The target, a DUF2383 domain-containing protein from Hyphomicrobium: MSVDTSGDYLSRVERAYQGEVYGEALYRGIAEALDDPERAEKWRVLAELEVVIKARMRDLVAKLGGDTAESEVFRQKGVNNVQKYVSLHWTDFMALYSKELVPVIARYGELEQLCAPEDAKTLRFLTEHEVVTKAFCDLELAGQPDISIAPTVALIAAMRAA

The starting binder, a nanobody numbered sequentially along its chain: QVQLVESGGGLAQAGGSLRLSCAASGRTADEFFDAWFRQPPGKEREFVAAGFRDSGSTYYADSVKGRFTISRDNAKNTVYLQMNSLKPEDTAVYYCAAFVWDDSSDYKASAYWGQGTQVTVSS

In silico complex, binder last:
């Protein structure tokens, strides 16, 4: 598979990076708005996942010569979308978010196929962080809340050790 | 739709080794994440080790890091936990878990558990 060194690859990586700025703000806002302390703690863990992958994406953007400034527009979008989700009953929230992540996972899988070999580990982590977030939603829906966050905790640890 | 059977438990001396196996059958092609948990006597079940099928990334609880290794043989649909330098506090029932996508259009995850295998480490 050929390495794509075009401006298209860099702009996709930059957009993915800003997606983490958005995600961090959104997930922290969800955690702050939820009344159920166990559910709120799970969203704090998901927000920590966003922080860890954001740092790796920042390093990748810098390596590629891109702009590492965090976008206030993306952060504010995250804050503004909190009520879209927390206003739903929990199962509706879990079902909606799980479904919304399907095209995101697909797009990040495509980005992995374009990358240079030295970028592959970071982009695999990028895809995996959405996979574990979707799995969290699905396991909550399946009545398995005791283990729903386990893949997320595991991925955070894997990224910190690498 | 996935059945998991653990084996390889038993009695070990402190400092010894055991290798646990978790053989999967059924809808195994859609597994994406495998984990080992353990339940020490009188305690809650706790995380031990896990791996992502696609990336091969692995990670471990601090209490076992450097001593235990998770691995997978895709041809045999089997996940292993190699346990070295065993300590009495490793005594527990060990459970494997598999996280599996269903075949719906927006694919949903579910988790499946084995029945557990006893590991006892004597001083």
């Amino acid at each position: 598979m050929s390495v794509d060194t075009s401006g298209d690859y860099l702009s996709r990586v930059e957009r993915a990076y800003q997606g983490e700025v958005y995600g961090e703000a959104l997930y922290r806002g969800i955690a702050e708005a939820l009344d159920d302390p166990e559910r709120a703690e799970k969203w704090r863990v998901l927000a920590e996942l966003e922080v860890v992958i954001k740092a790796r994406m920042r390093d990748l953007v810098a390596k590629l010569g891109g702009d590492t400034a965090e976008s206030e527009v993306f952060r504010q979008k995250g804050v503004n979308n909190v009520q879209k989700y927390v206003s739903l009953h929990w199962t509706d929230f879990m079902a909606l978010y799980s479904k919304e992540l399907v095209p995101v996972i697909a797009r990040y899988g495509e980005l992995e196929q374009l990358c240079a070999p030295e970028d592959a580990k970071t982009l695999r982590f990028l895809t995996e962080h959405e996979v574990v977030t979707k799995a969290f939603c699905d396991l909550e829906l399946a009545g398995q809340p005791d283990i729903s966050i386990a893949p997320t905790v595991a991925l955070i640890a894997a990224m910190r050790a690498a | 739709q996935v059945q998991l059977v653990e084996s390889g438990g038993g009695l070990a001396q402190a400092g010894g080794s055991l290798r646990l196996s978790c053989a999967a059958s059924g809808r195994t092609a859609d597994e994406f994440f495998d984990a080992w948990f353990r339940q020490p006597p009188g305690k809650e079940r706790e995380f031990v080790a896990a791996g992502f099928r696609d990336s091969g990334s692995t990670y471990y609880a601090d209490s076992v890091k450097g001593r235990f290794t998770i691995s997978r043989d895709n041809a045999k649909n089997t996940v292993y936990l190699q346990m070295n330098s065993l300590k009495p506090e490793d005594t527990a029932v060990y459970y494997c878990a598999a996280f599996v996508w269903d075949d719906s259009s927006d694919y949903k995850a579910s988790a499946y558990w084995g029945q557990g295998t006893q590991v006892t480490v004597s001083s």

The site is mostly helical, with nonpolar target residues such as V131, V132, L139, P151, A154 and L155 alongside charged K134 and D138 and a loop bearing Q144 and I147. Every structure here, and every gain, loss or tie, is computed rather than measured. Each variant mutates the best design so far, initially the starting binder, and is compared with it.

Binder F33, in CDR1, rests on target P151 and A154. Is F33W predicted to enhance binding?

Result: No, predicted binding falls sharply. No reliable complex emerges, so the cause is uncertain, but tryptophan may be too bulky here.

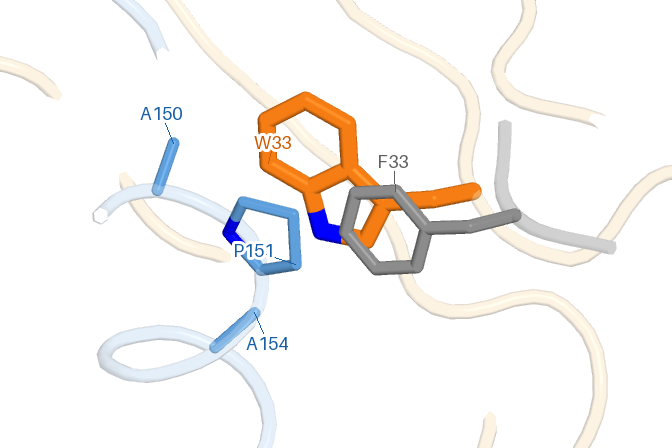
F33W near target A150, P151 and A154, with the old side chain gray, the new one orange and target residues blue. Throughout, dashed lines are the polar contacts of just the one model drawn; some don't hold up in repeat predictions, and the text doesn't count them.

Binder Y59, in CDR2, lies across target A154, A157 and A158. Up, down or flat: predicted binding after Y59R?

Result: Far down. Arginine reaches only target V153, and neighboring contacts shift, with binder F32 leaving target V131 and A135. A flexible, charged chain probably covers the alanines less well than a ring.

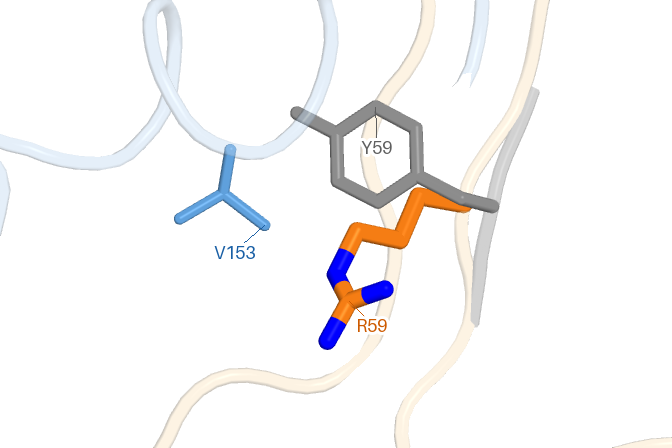
Y59R near target V153, with the old binder laid onto the new pose.

Binder F52, in CDR2, contacts target E128, V132 and L155. Is F52M worth making?

Result: Probably not; binding is predicted to fall steeply. Methionine keeps E128 but loses the nonpolar pair, suggesting that hydrophobicity is insufficient without the right shape.

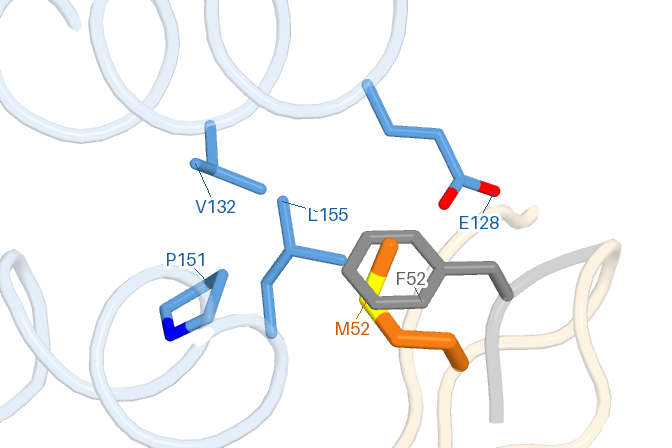
F52M near target E128, V132, P151 and L155.

Binder F33 sits on target P151 and A154, binder S57 grazes target F125 and E128, and binder K108 leans on target D138. Compare F33V/S57L/K108Y with the best design so far: which should bind more tightly?

Result: The existing design, by a wide predicted margin. The variant has no dependable pose, and the three mutations cannot be judged separately.

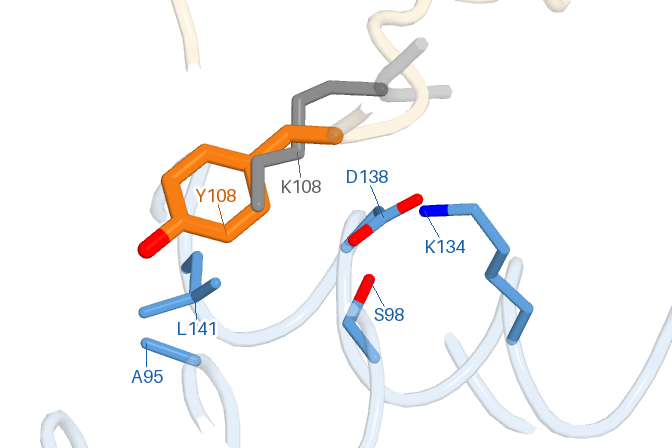
K108Y near target A95, S98, K134, D138 and L141.

Binder F32 touches target V131 and A135. In CDR3, S110 skims target L139 and Q144, while A111 contacts target I147 and hydrogen-bonds through its backbone to Q144. Should F32L/S110F/A111T bind worse?

Result: Yes, much worse in the prediction, with no settled pose. Larger residues might crowd the target's loop, but no mutation is isolated.

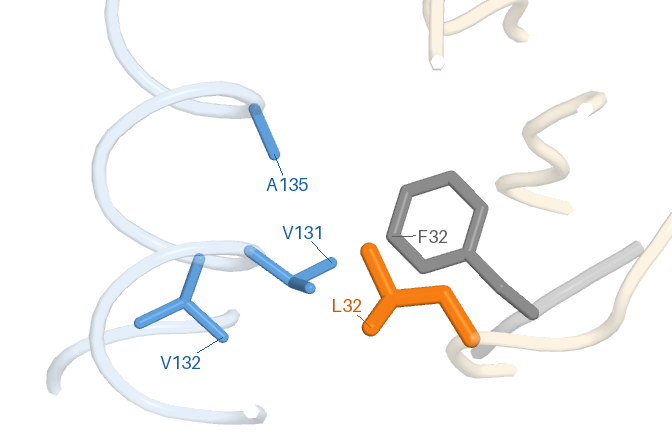
F32L near target V131, V132 and A135.

Binder F52 meets target E128, V132 and L155, binder K108 meets target D138, and binder S110 brushes target L139 and Q144. What is the verdict on F52W/K108D/S110N: tighter, looser or the same?

Result: Much looser, as modelled. W52 retains V132 and L155, N110 hydrogen-bonds to Q144, and D108 forms a salt bridge with target K134. However, D108 also approaches the like-charged D138, and binder F32 loses its contacts, which may outweigh those gains.

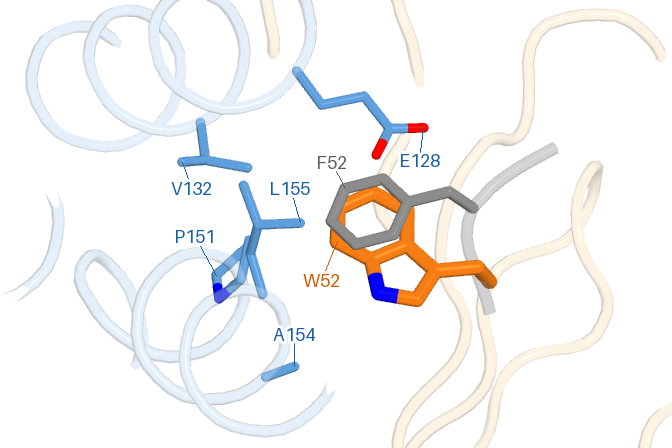
F52W near target E128, V132, P151, A154 and L155.

The ring of binder F52 spans target E128, V132 and L155. Is F52V predicted to enhance binding?

Result: No, a large drop is predicted, without a credible pose. Valine is probably too short to fill the ring's place.

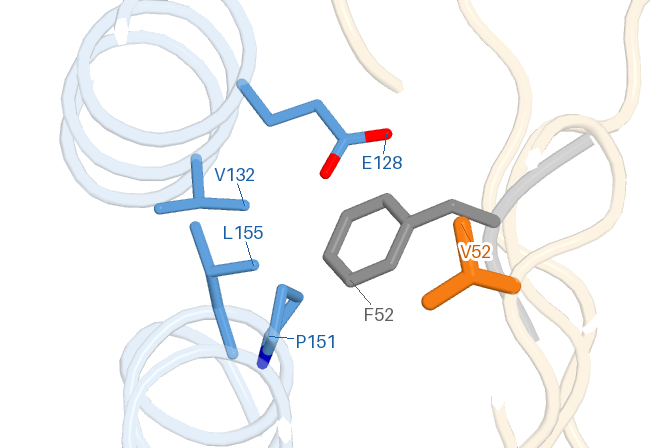
F52V near target E128, V132, P151 and L155.

Binder Y59 covers target A154, A157 and A158. Binder Y107 contacts target V102 and K134, and binder A109 contacts target A135 and D138; their backbones hydrogen-bond to K134 and D138, respectively. Up, down or flat after Y59R/Y107M/A109T?

Result: Far down in predicted binding. T109 adds target L139 and another hydrogen bond to D138, but M107 keeps only its backbone bond, and R59 trades A158 for target V153. Y59R is costly alone, so it may explain much of this.

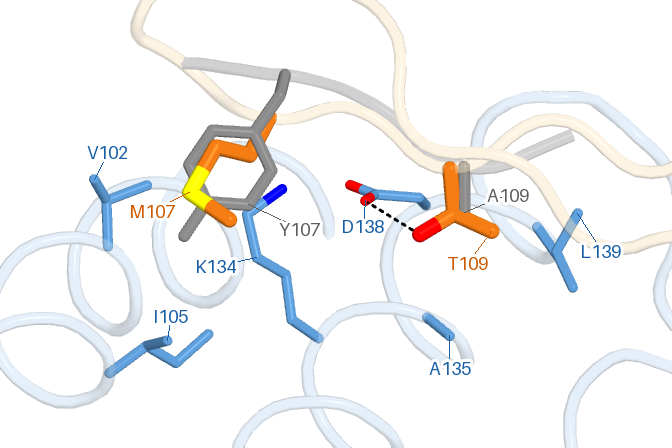
A109T and Y107M near target V102, I105, K134, A135, D138 and L139.

F52Y adds a hydroxyl to the binder ring touching target E128, V132 and L155. Is it worth making?

Result: Probably not; a large loss of binding is predicted. Tyrosine retains only L155, and binder Y59 loses target A154. The polar tip may fit poorly on this largely nonpolar patch.

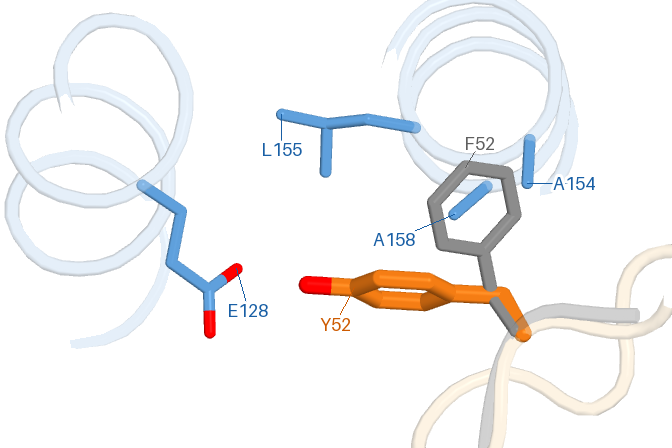
F52Y near target E128, A154, L155 and A158, with the old binder laid onto the new pose.

Binder F99, in CDR3, nestles against target L139, I147 and P151. Which should bind more tightly, F99N or the best design so far?

Result: The existing design is strongly favored, and the variant has no trustworthy pose. A small polar amide likely suits these hydrophobic neighbors badly.

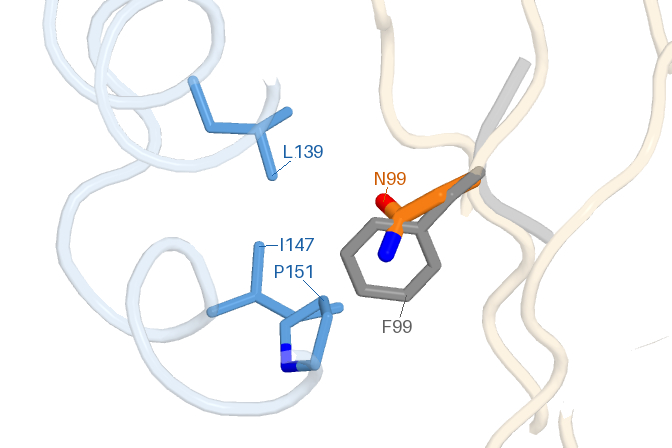
F99N near target L139, I147 and P151.

Binder D54 grazes target R124, while binder S55 touches it and hydrogen-bonds to target E128. Binder D106 makes a backbone hydrogen bond to target K134. Should D54N/S55N/D106H bind worse?

Result: Yes, far worse by prediction. With no reliable pose, contacts cannot explain the loss.

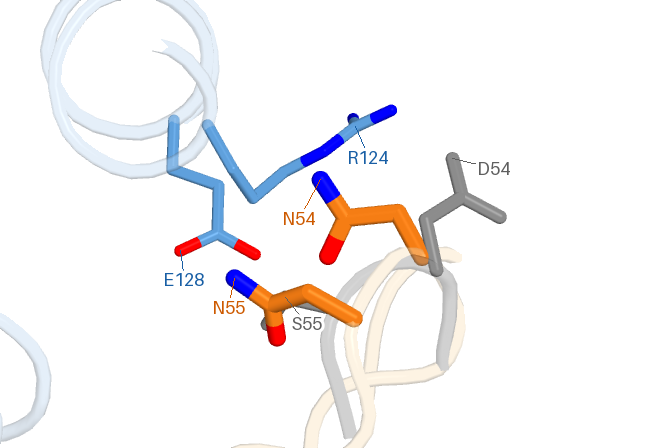
S55N and D54N near target R124 and E128, with the variant laid onto the earlier design's pose.

Binder F99 contacts target L139, I147 and P151, binder D106 bonds through its backbone to target K134, and binder A109 sits against target A135 and D138. What is the verdict on F99L/D106G/A109V?

Result: Tighter, as modelled, and all three mutations are carried forward. L99 and V109 preserve their predecessors' contacts, while G106 only brushes target V102 and K134. Binder F33 gains target A150 and binder F52 gains P151, though contacts with target R124 and E128 fade. The binder may seat better on the nonpolar surface, but no single mutation can take the credit.

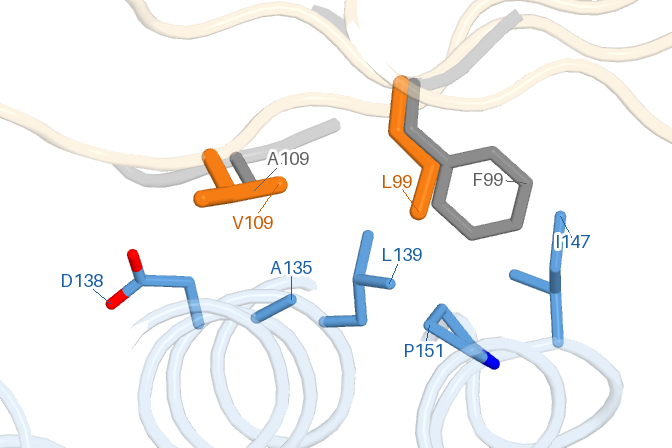
A109V and F99L near target A135, D138, L139, I147 and P151.

Binder F33 now covers target A150, P151 and A154. Is F33M predicted to enhance binding?

Result: No, predicted binding drops heavily, and no convincing pose remains. Since tryptophan also fares badly, this patch may need phenylalanine's particular size and flatness.

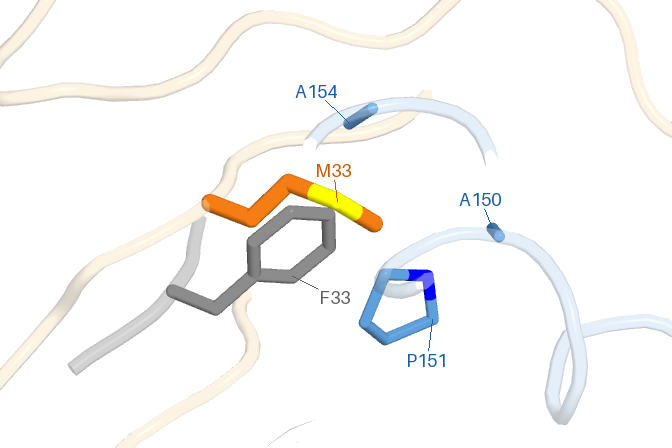
F33M near target A150, P151 and A154.

Binder F52 now lies against target V132, P151, A154 and L155. Up, down or flat: predicted binding after F52W alone?

Result: Far down. Tryptophan keeps V132 and reaches target E128 but abandons the rest. The larger ring apparently cannot settle where phenylalanine does.

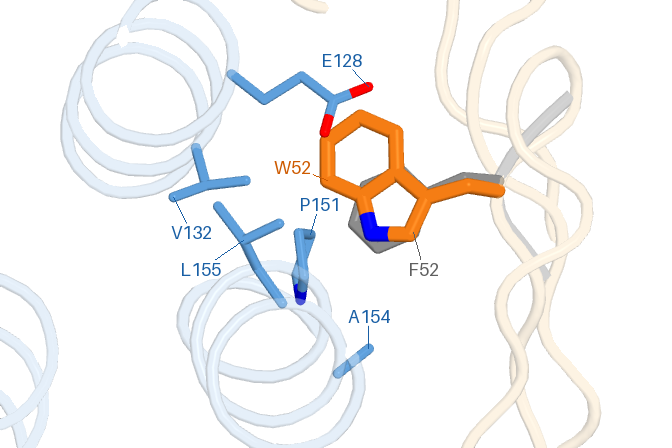
F52W near target E128, V132, P151, A154 and L155.

Binder F32 now just skims target V131 and A135, binder F52 occupies the patch around target V132 and L155, and binder Y59 contacts target V153, A154 and A157. Is F32L/F52D/Y59F worth making?

Result: Probably not; predicted binding falls greatly, with no dependable pose. Aspartate on a hydrophobic patch is a plausible cause, though it is not tested alone.

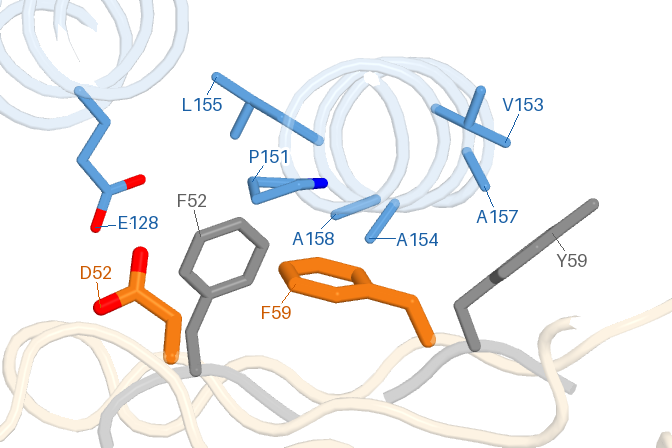
Y59F and F52D near target E128, P151, V153, A154, L155, A157 and A158.

Binder W101, in CDR3, rests on target V131 and K134. Which should bind more tightly, W101L or the best design so far?

Result: W101L is predicted to, and it is carried forward. Leucine keeps only V131, while binder Y107 gains target I105 and binder V109 loses its packing against target D138. The smaller side chain may let the loop settle more comfortably.

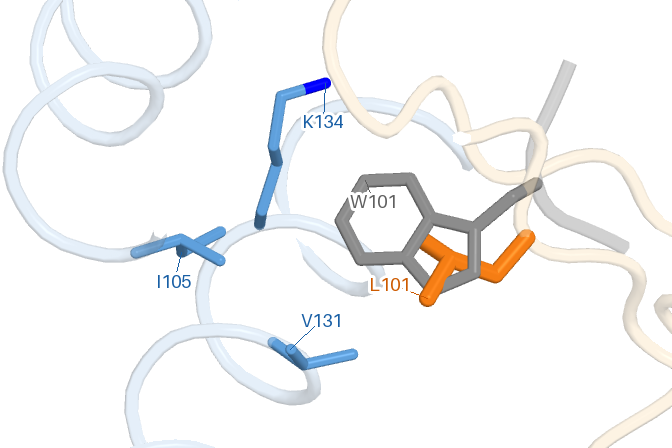
W101L near target I105, V131 and K134.

Binder S57, in CDR2, lightly touches target A158. Should S57D bind worse?

Result: No, predicted binding is about the same, and serine stays. Aspartate makes fuller contact with A158, but alanine offers its charge no partner.

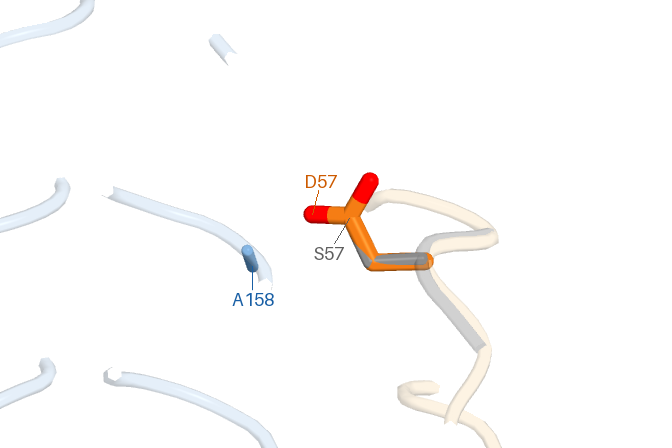
S57D near target A158.

Binder D34 and R53 have no lasting target contacts, while binder L99 touches target L139 and P151. What is the verdict on D34S/R53G/L99I?

Result: Much looser, as modelled, with no reliable pose. Isoleucine's branching may fit poorly, or the other mutations may disturb the binder's loops; this variant cannot distinguish them.

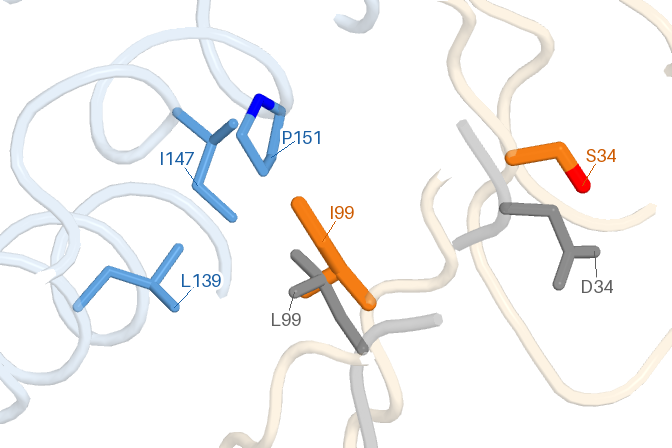
L99I and D34S near target L139, I147 and P151.

The best design overall carries F99L, W101L, D106G and A109V. It has a confidently modelled interface and is predicted to bind far better than the starting nanobody.

Its sequence: QVQLVESGGGLAQAGGSLRLSCAASGRTADEFFDAWFRQPPGKEREFVAAGFRDSGSTYYADSVKGRFTISRDNAKNTVYLQMNSLKPEDTAVYYCAALVLDDSSGYKVSAYWGQGTQVTVSS

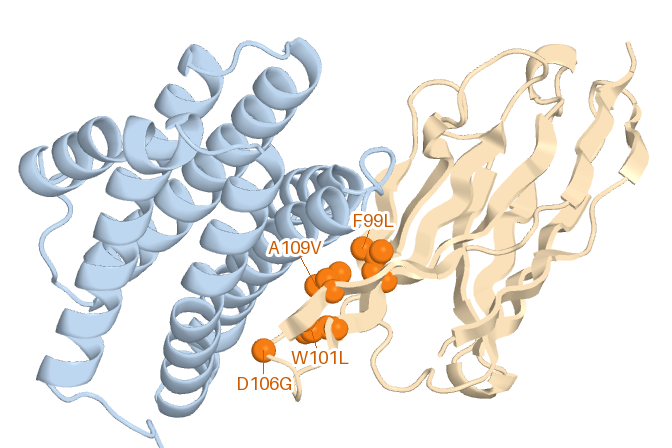
The final complex, with the target pale blue, the binder pale orange and side chains that differ from the start as orange spheres.

The predictions favor a binder that covers this target's nonpolar surface with closely fitted side chains. They favor phenylalanine at binder 33, over target A150, P151 and A154, and at binder 52, over target V132, P151, A154 and L155, with tyrosine at binder 59 along target V153, A154 and A157.

In CDR3, the favored design places leucine at 99 against target L139 and P151, leucine at 101 against target V131, and valine at 109 against target A135, though only W101L is supported in isolation. Binder Y107 lies against target V102, I105 and K134, while the backbones of binder G106 and Y107 hydrogen-bond to K134, and that of V109 to target D138. The framework completes the interface: binder F37 and W113 meet target I147, binder F47 meets target A150, and binder R45 forms a salt bridge with target D146.

The predictions argue against replacing either phenylalanine at binder 33 or 52, even conservatively, and against arginine at 59 or asparagine at 99. Extra bulk and new polar contacts do not guarantee a predicted gain; fit appears to matter more.